The target is an archaeal 30S ribosomal protein S8, an RNA-binding component of the small ribosomal subunit. The site combines a patch of strands with neighbouring helix residues and loops, and the design set against it is a helical minibinder of 63 residues. Every structure and outcome here is computed, and none rests on a binding measurement.

Target sequence: MLHDPLADAISAVRNAEKAGKRECTIGKNSKMIREVLARMQETGYIEKFEVADTARGGKIKVLLSGKINDCKVIVPRYFVKKDEYEQWEKQFLPASGVGILLVSTSKGLASHRDVRGKLGGALVAYVY

Starting binder: DEILEYLMQILGAAKWLIENEKESGSESEEEIMKLARKAMREFIKENNAPESFIKKAKELFAQ

In silico complex, binder last:
């Protein structure tokens, strides 16, 4: 097993969307997972998420919007300059202006649309 | 100045990842720093970076 809870969480979201479900539960409550879900909520790819059962480490309930066609972690975490996002869009996203790359930056996790031309960082995941 | 800016962006992105992946207990810190150092070395090579930049980069990445 790869010790990558983010990959497991994103797979659970992807699988639930493909199954037409309205929600999924992520069994691991980590800050990385919450940051990714927050960016997905802000961009409209999920409706919301909430942490439950915090006394036992917590689970995350995700309310799905049906707008995700695919989402996956990017491995390895490629570092990109602030003006080099285009090649990675072409590699991971289906068309110009469709989808987002989630990028770790010095100011936190962000959509590439918010940081292109401003900050470089490390690729974490894609969603479209 | 632009060179130093990117170096700080690499370091900041790596720090964020390490801090947020700590819960996994994985080898990711070493791998993240390996990728960060690779990105820095490639940038130095591409830009024929001056000695002052190389010195600062070594200090920041402990190379």
């Amino acid at each position: 097993m790869l010790h990558d809870p983010l990959a497991d969480a994103i797979s659970a979201v992807r699988n639930a969307e493909k199954a037409g479900k309205r929600e999924c539960t992520i069994g691991k409550n980590s800050k990385m997972i919450r940051e990714v879900l927050a960016r997905m909520q802000e961009t409209g790819y999920i409706e919301k998420f909430e942490v439950a059962d915090t006394a036992r480490g917590g689970k995350i309930k995700v309310l799905l919007s049906g707008k995700i066609n695919d989402c996956k972690v990017i491995v390895p975490r490629y570092f990109v300059k602030k003006d080099e996002y285009e090649q990675w869009e072409k590699q991971f996203l289906p068309a110009s202006g469709v989808g987002i790359l989630l990028v770790s930056t010095s100011k936190g996790l962000a959509s590439h649309r918010d940081v292109r031309g401003k900050l470089g960082g490390a690729l974490v995941a894609y969603v479209y | 100045d632009e060179i130093l800016e990117y170096l700080m962006q690499i370091l900041g992105a790596a720090k964020w990842l390490i801090e947020n992946e700590k819960e996994s207990g994985s080898e990711s810190e070493e791998e993240i720093m390996k990728l960060a150092r690779k990105a820095m070395r490639e940038f130095i090579k591409e830009n024929n970076a001056p000695e002052s930049f190389i010195k600062k980069a070594k200090e920041l990445f402990a190379q």

The binder's first helix supplies most of the starting interface. Its Y6 rests on target V80 and K81, A13 sits against target S104, and W16 spans target M32, E35, S104, G108 and L109. Further along, binder L17 and E21 meet target R77. From the second helix, L35, A36 and A39 cover target F79. Each trial makes replacements in the best binder so far, called the incumbent.

Trial 1 combines Q9D, L17V and A36T, and predicted binding is improved. Aspartate at position 9 keeps the hydrogen bond to the backbone of target G120 but leaves target L119. Valine only grazes target R77 and S104, where leucine packed, while threonine stays on target F79. The binder shifts, and its Y6 trades target V80 for K82 and a hydrogen bond to D83. No single replacement can take the credit, and all three carry forward.

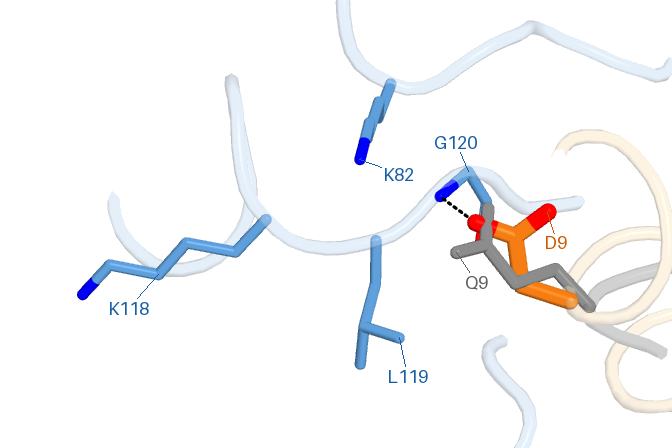
Q9D beside target K118, L119 and G120, with the old side chain in gray, the new one in orange and target residues in blue. Dashes in these pictures mark polar contacts in a single prediction; the text follows the consensus of the predictions, so the two can differ.

Trial 2 makes the single reversal V17L, and computed binding goes up. Leucine restores packing on target R77 and S104, probably because its extra carbon spans a gap that valine leaves. The binder shifts again, returning Y6 to target V80 and bringing E5 into a salt bridge with target K82. The new incumbent is the starting design plus Q9D and A36T.

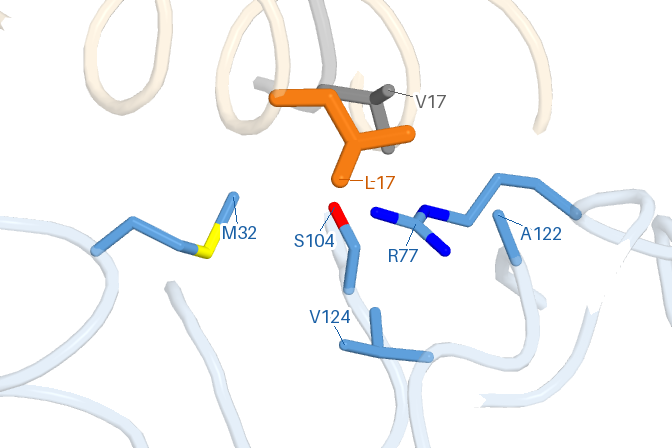
V17L among target M32, R77, S104, A122 and V124.

With E5S, Y6T and L35K, trial 3 scores far below the incumbent. Serine gives up the salt bridge to target K82, threonine holds target K81 but not V80, and lysine loses leucine's light touch on target F79. Shortening two side chains plausibly loosens this end of the first helix, though the lysine may share the blame.

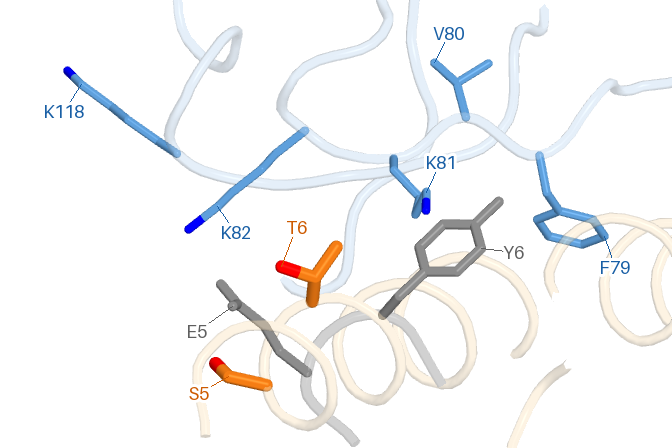
Y6T and E5S beside target V80, K81 and K82.

Trial 4 introduces E23D, T36A and K58E, and predicted binding is essentially unchanged. Aspartate keeps the hydrogen bond to the backbone of target K31 and adds packing on target S30, while binder N20 gains a backbone hydrogen bond with target M32. Alanine packs on target F79, and position 58, in the third helix, has no stable contact either way. The incumbent stays.

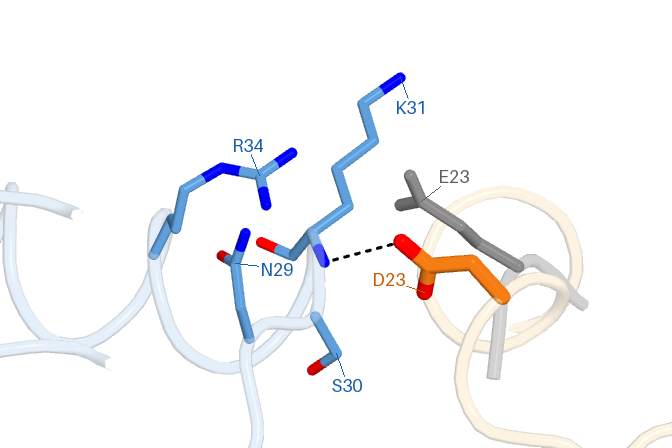
E23D near target N29, S30, K31 and R34.

L17A, alone in trial 5, is predicted to be very harmful. The binder can no longer be placed reliably on the target. A methyl group presumably cannot fill the space that leucine occupies against target R77 and S104, which fits the earlier advantage of leucine over valine.

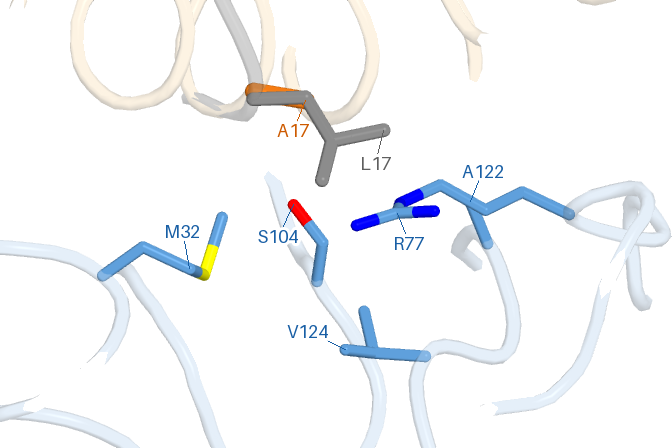
L17A with target R77, S104 and A122.

Trial 6 brings together Y6Q, G12E and W16F, and it ranks lower than the incumbent. Phenylalanine touches only target S106, giving up the broad patch covered by tryptophan's larger ring system. The new glutamate also meets target S106, and glutamine moves to target K82. As the binder shifts, its E5 salt bridge and D9 hydrogen bond both disappear, so the cost may be spread over several places.

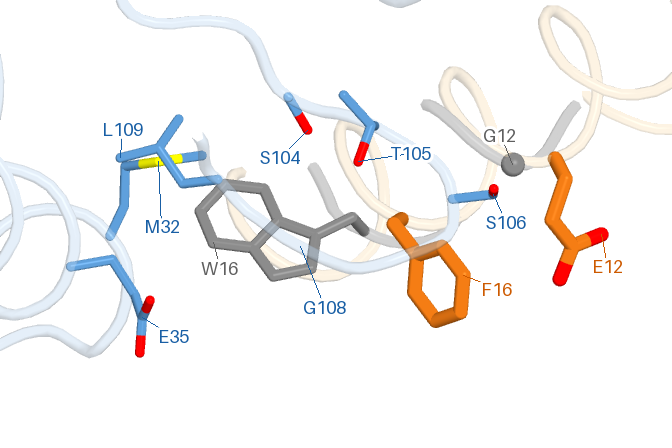
W16F and G12E against target M32, E35, S106 and L109.

In trial 7, E5L, L17F and E27K send computed binding sharply down. No dependable binding arrangement emerges. Leucine cannot form a salt bridge with target K82, and a rigid phenyl ring may fit poorly against target R77 and S104. Binder E27 is a loop residue without a stable contact, but its charge reversal could also matter.

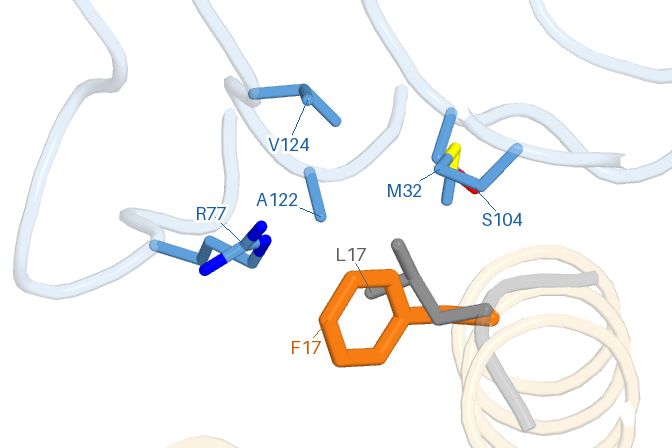
L17F among target M32, R77, S104 and V124.

Trial 8 tests I10V, W16I and F43Q, and predicted binding is greatly reduced. Valine still meets target F79, and glutamine moves from target K81 to F79. Isoleucine reaches only target S106 and G108, and binder E21 loses its salt bridge with target R77. The missing tryptophan surface is a likely contributor, as in trial 6, although neither trial isolates it.

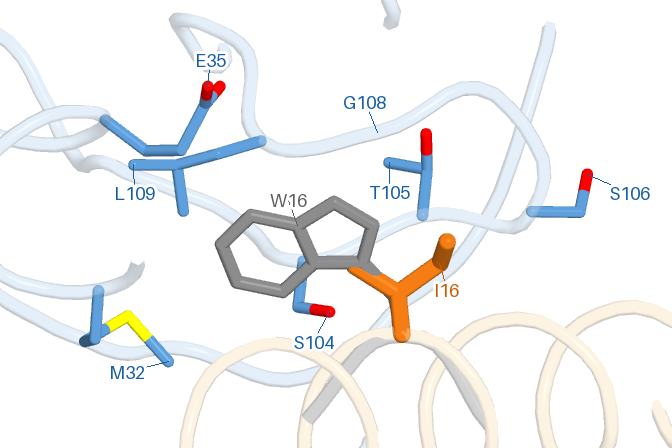
W16I beside target M32, S106, G108 and L109.

The set L17R, E21Q and E27K in trial 9 ranks far lower. The model cannot settle on a placement, so only the old contacts offer clues. Arginine puts a positive charge where leucine lay against target R77, and glutamine removes the acid that paired with that same residue. All three replacements make the binder more positive, which probably suits this region badly.

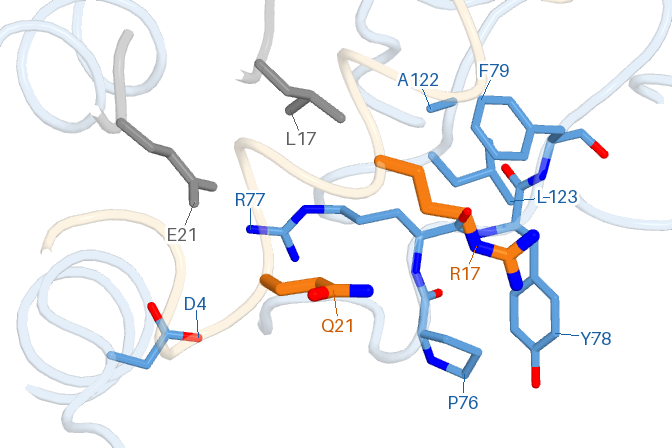
L17R and E21Q, laid onto the earlier design's pose, near target P76, R77 and F79.

Trial 10 applies E5A, D9E and A13Y, a combination predicted to be very harmful. The binder's position becomes uncertain. In the incumbent, A13 nestles among target F79, S104, G121 and A122, close enough for its backbone to hydrogen bond with S104. Tyrosine probably has no room there, though the changes to the two acidic residues may add to the damage.

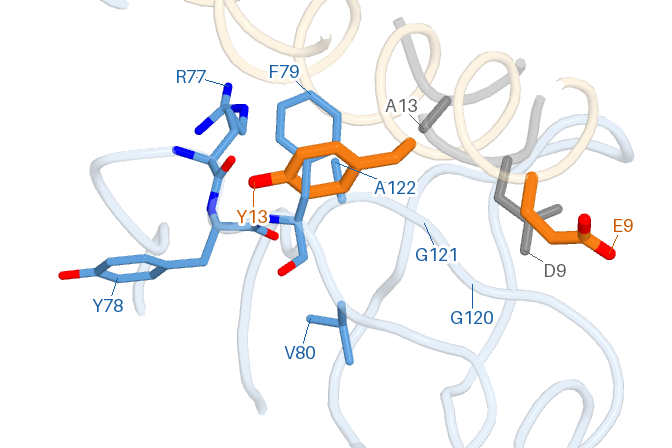
A13Y and D9E, laid onto the earlier design's pose, with target F79, G120, G121 and A122.

For trial 11 the replacements are D9Q, L17M and A39G, and computed binding drops steeply. There is no trustworthy complex to inspect. Glutamine at position 9 was compatible with the starting interface, which casts suspicion on the other two. Methionine is more flexible than leucine, and glycine both removes a side chain from target F79 and tends to destabilize helices.

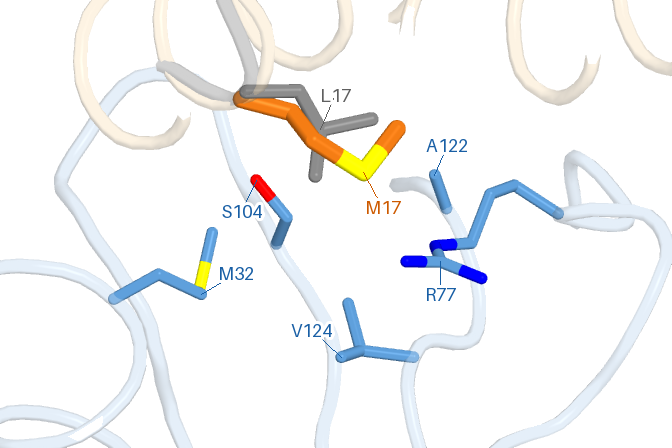
L17M near target M32, R77, S104 and A122.

Trial 12 takes E23D by itself, and it is predicted to be harmless, with no clear gain. As in trial 4, the shorter acid adds contact with target S30 while holding the backbone of target K31, and binder N20 bonds to the backbone of target M32. Added contacts need not raise a design's rank, and the replacement is not adopted here.

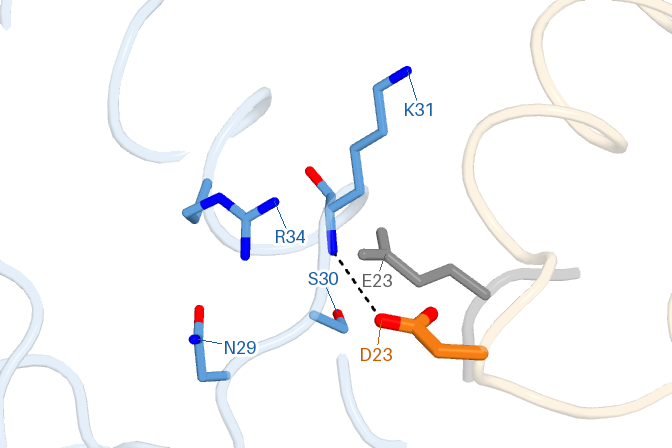
E23D beside target S30 and K31.

L35V, the only replacement in trial 13, scores far below the incumbent. Leucine merely brushes target F79 and valine has no lasting contact, a difference that hardly explains so large a fall. Elsewhere, binder Y6 leaves target V80, and binder A13 loses packing on target S104 and A122. Valine's branched side chain, less suited to a helix, may disturb how the second helix supports the first.

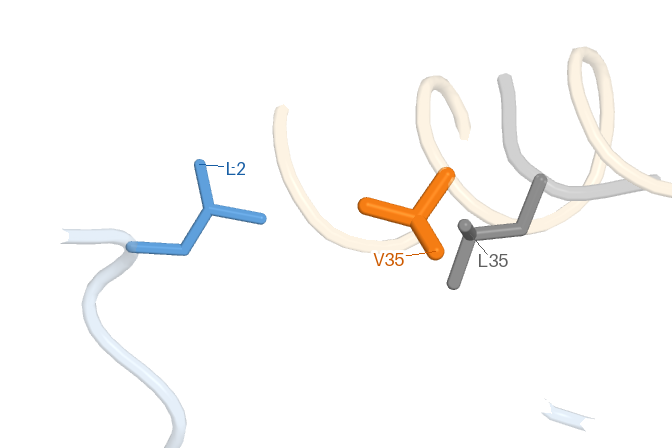
L35V, with the old binder laid onto the new pose, and target L2.

Trial 14 makes D9E, S28E and F43H, and predicted binding is much reduced. No reliable placement is found. Glutamate may be too long to keep the hydrogen bond to target G120, although the equally long glutamine made it, and histidine offers a more polar ring where phenylalanine lay on target K81. Binder S28, in a loop, had no stable contact, and the three effects cannot be separated.

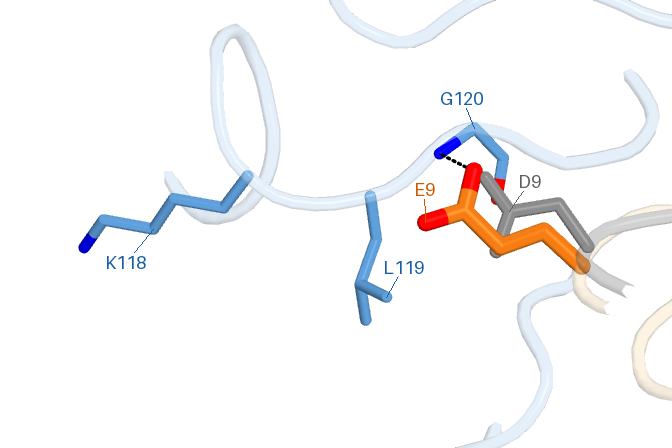
D9E next to target K118, L119 and G120.

With A13L, E21A and L35I in trial 15, computed binding goes far down. The complex is again poorly defined. Leucine probably crowds the close approach to target S104 and G121, as suspected for tyrosine. However, the variant also removes the partner of target R77 and alters the sensitive position 35.

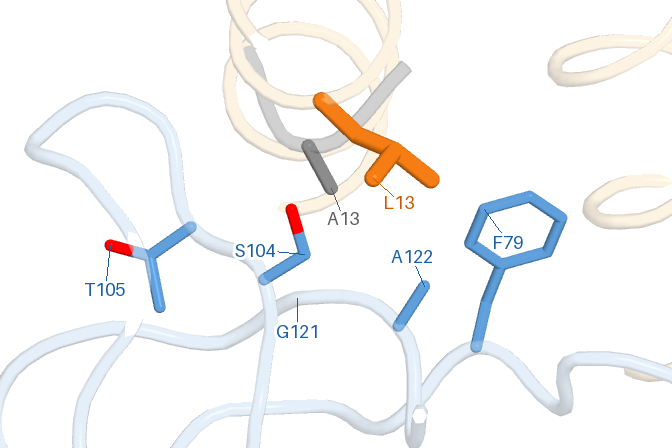
A13L among target F79, S104, G121 and A122.

Trial 16 joins E5D, Y6Q and E21A, and it ranks lower. Aspartate keeps the charge but loses target K82, suggesting that reach matters. Glutamine retains only target K81, and alanine stays on target M32 without the bridge to R77. New contacts from the binder's loop, S26 with target D4 and L6 and E27 with target R77, apparently do not compensate.

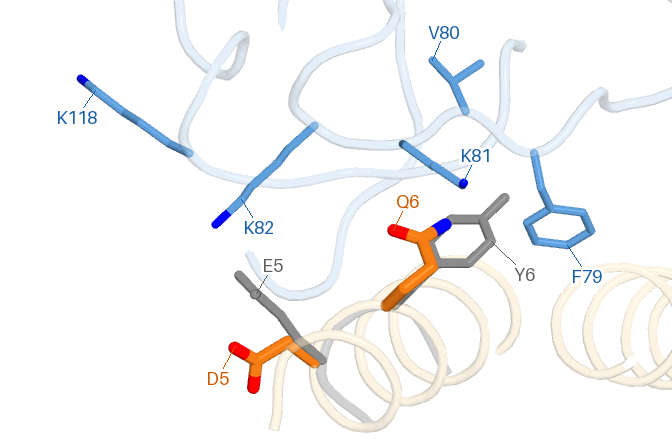
Y6Q and E5D alongside target V80, K81 and K82.

On its own in trial 17, Y6V is predicted to be strongly harmful. Valine contacts target F79 instead of V80 and K81, and binder A13 loses target A122. Tyrosine's long, flat side chain seems better able to lie along this loop, consistent with the losses in variants carrying threonine or glutamine here.

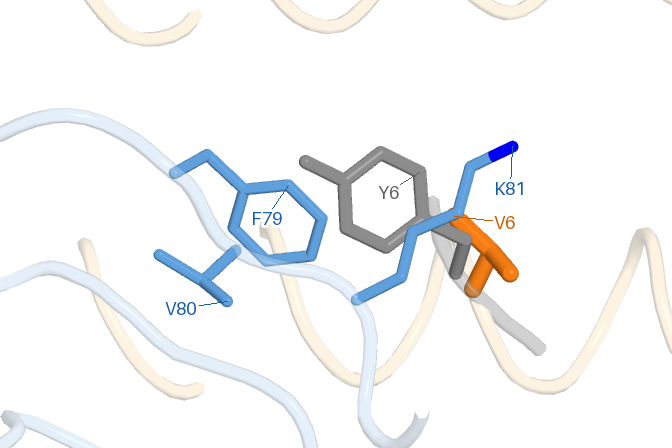
Y6V with target F79, V80 and K81.

Trial 18 introduces E5D, A13Q and S28V, and it scores far below the incumbent. The binder has no well-defined position on the target. Glutamine, like tyrosine and leucine, is probably too large for the space alanine occupies among target F79, S104, G121 and A122, which points to size rather than polarity. None of the three is tested alone, however, and here the shorter acid facing target K82 or the valine in the binder's loop may also contribute.

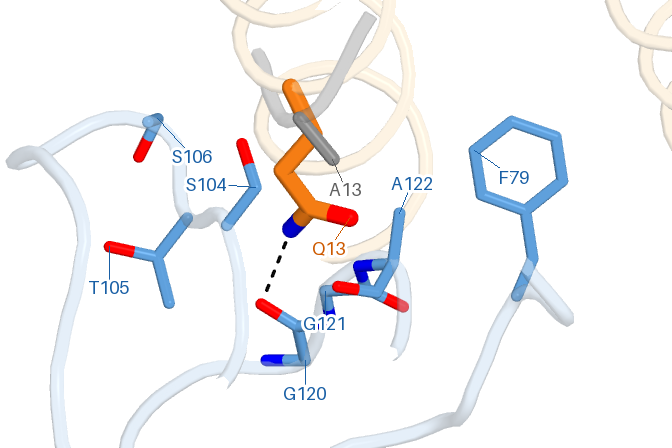
A13Q among target F79, S104, G121 and A122.

Trial 19 combines E23D, I44L and K58E, and predicted binding is improved. Aspartate again adds target S30, accompanied by the backbone bond from binder N20 to target M32. Binder T36 settles onto target F79, while binder Y6 loses target V80 and binder A13 loses target A122. Positions 44 and 58 have no stable target contact before or after. Since E23D alone was neutral, one or both may help indirectly, perhaps through the packing of the helices, but the contacts do not establish this. All three are kept.

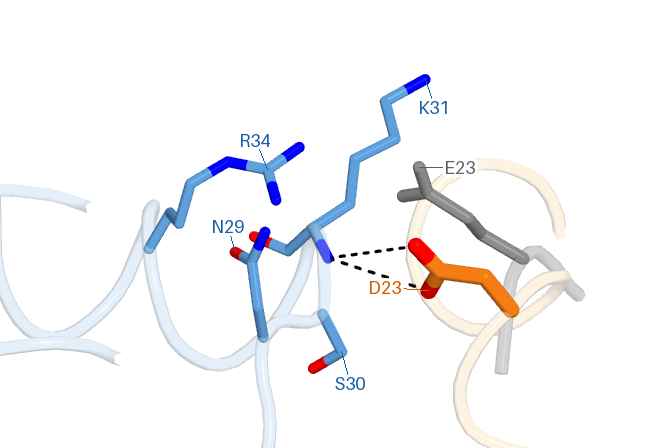
E23D with target N29, S30, K31 and R34.

This last variant is the best overall. It carries Q9D, E23D, A36T, I44L and K58E, ranks far above the starting design, and has a confidently predicted interface.

Final binder: DEILEYLMDILGAAKWLIENEKDSGSESEEEIMKLTRKAMREFLKENNAPESFIKKAEELFAQ

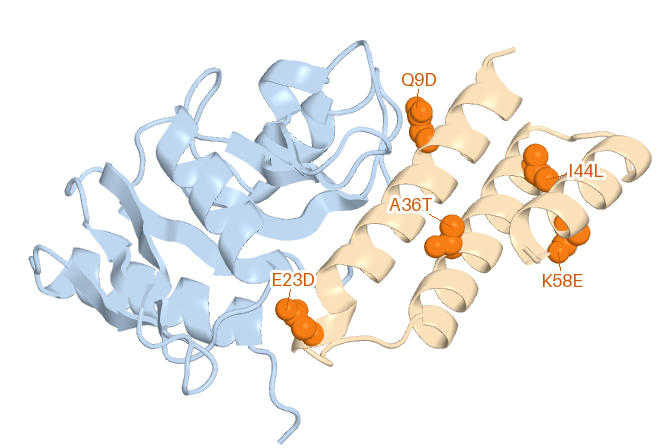
The final complex, with the target in pale blue, the binder in pale orange and side chains that differ from the start as orange spheres.

The predictions favor a first helix with a small residue at its closest approach and larger hydrophobic residues on either side. That means alanine at position 13 against target S104 and G121, tyrosine at 6 on target K81, tryptophan at 16 across the patch from target M32 to L109, and leucine at 17 against target R77 and S104. Single replacements support Y6 and L17, while the case for A13 and W16 comes from combined changes. Target F79 is covered by binder I10, T36 and A39, with binder F43 on neighbouring target K81. Binder L35 is worth keeping despite making little direct contact.

Around this core, the favored design places acids toward basic target residues: binder E5 to K82, E19 to K31 and E21 to R77. Binder D9 and D23 hydrogen bond to the target backbone at G120 and K31, and glutamate serves about equally well at 23. The predictions argue against bulk at 13, smaller side chains at 6, 16 or 17, and valine at 35. Less directly, they also disfavor other substitutes for L17, glutamate at 9, and removing the salt bridges or adding positive charge near target R77.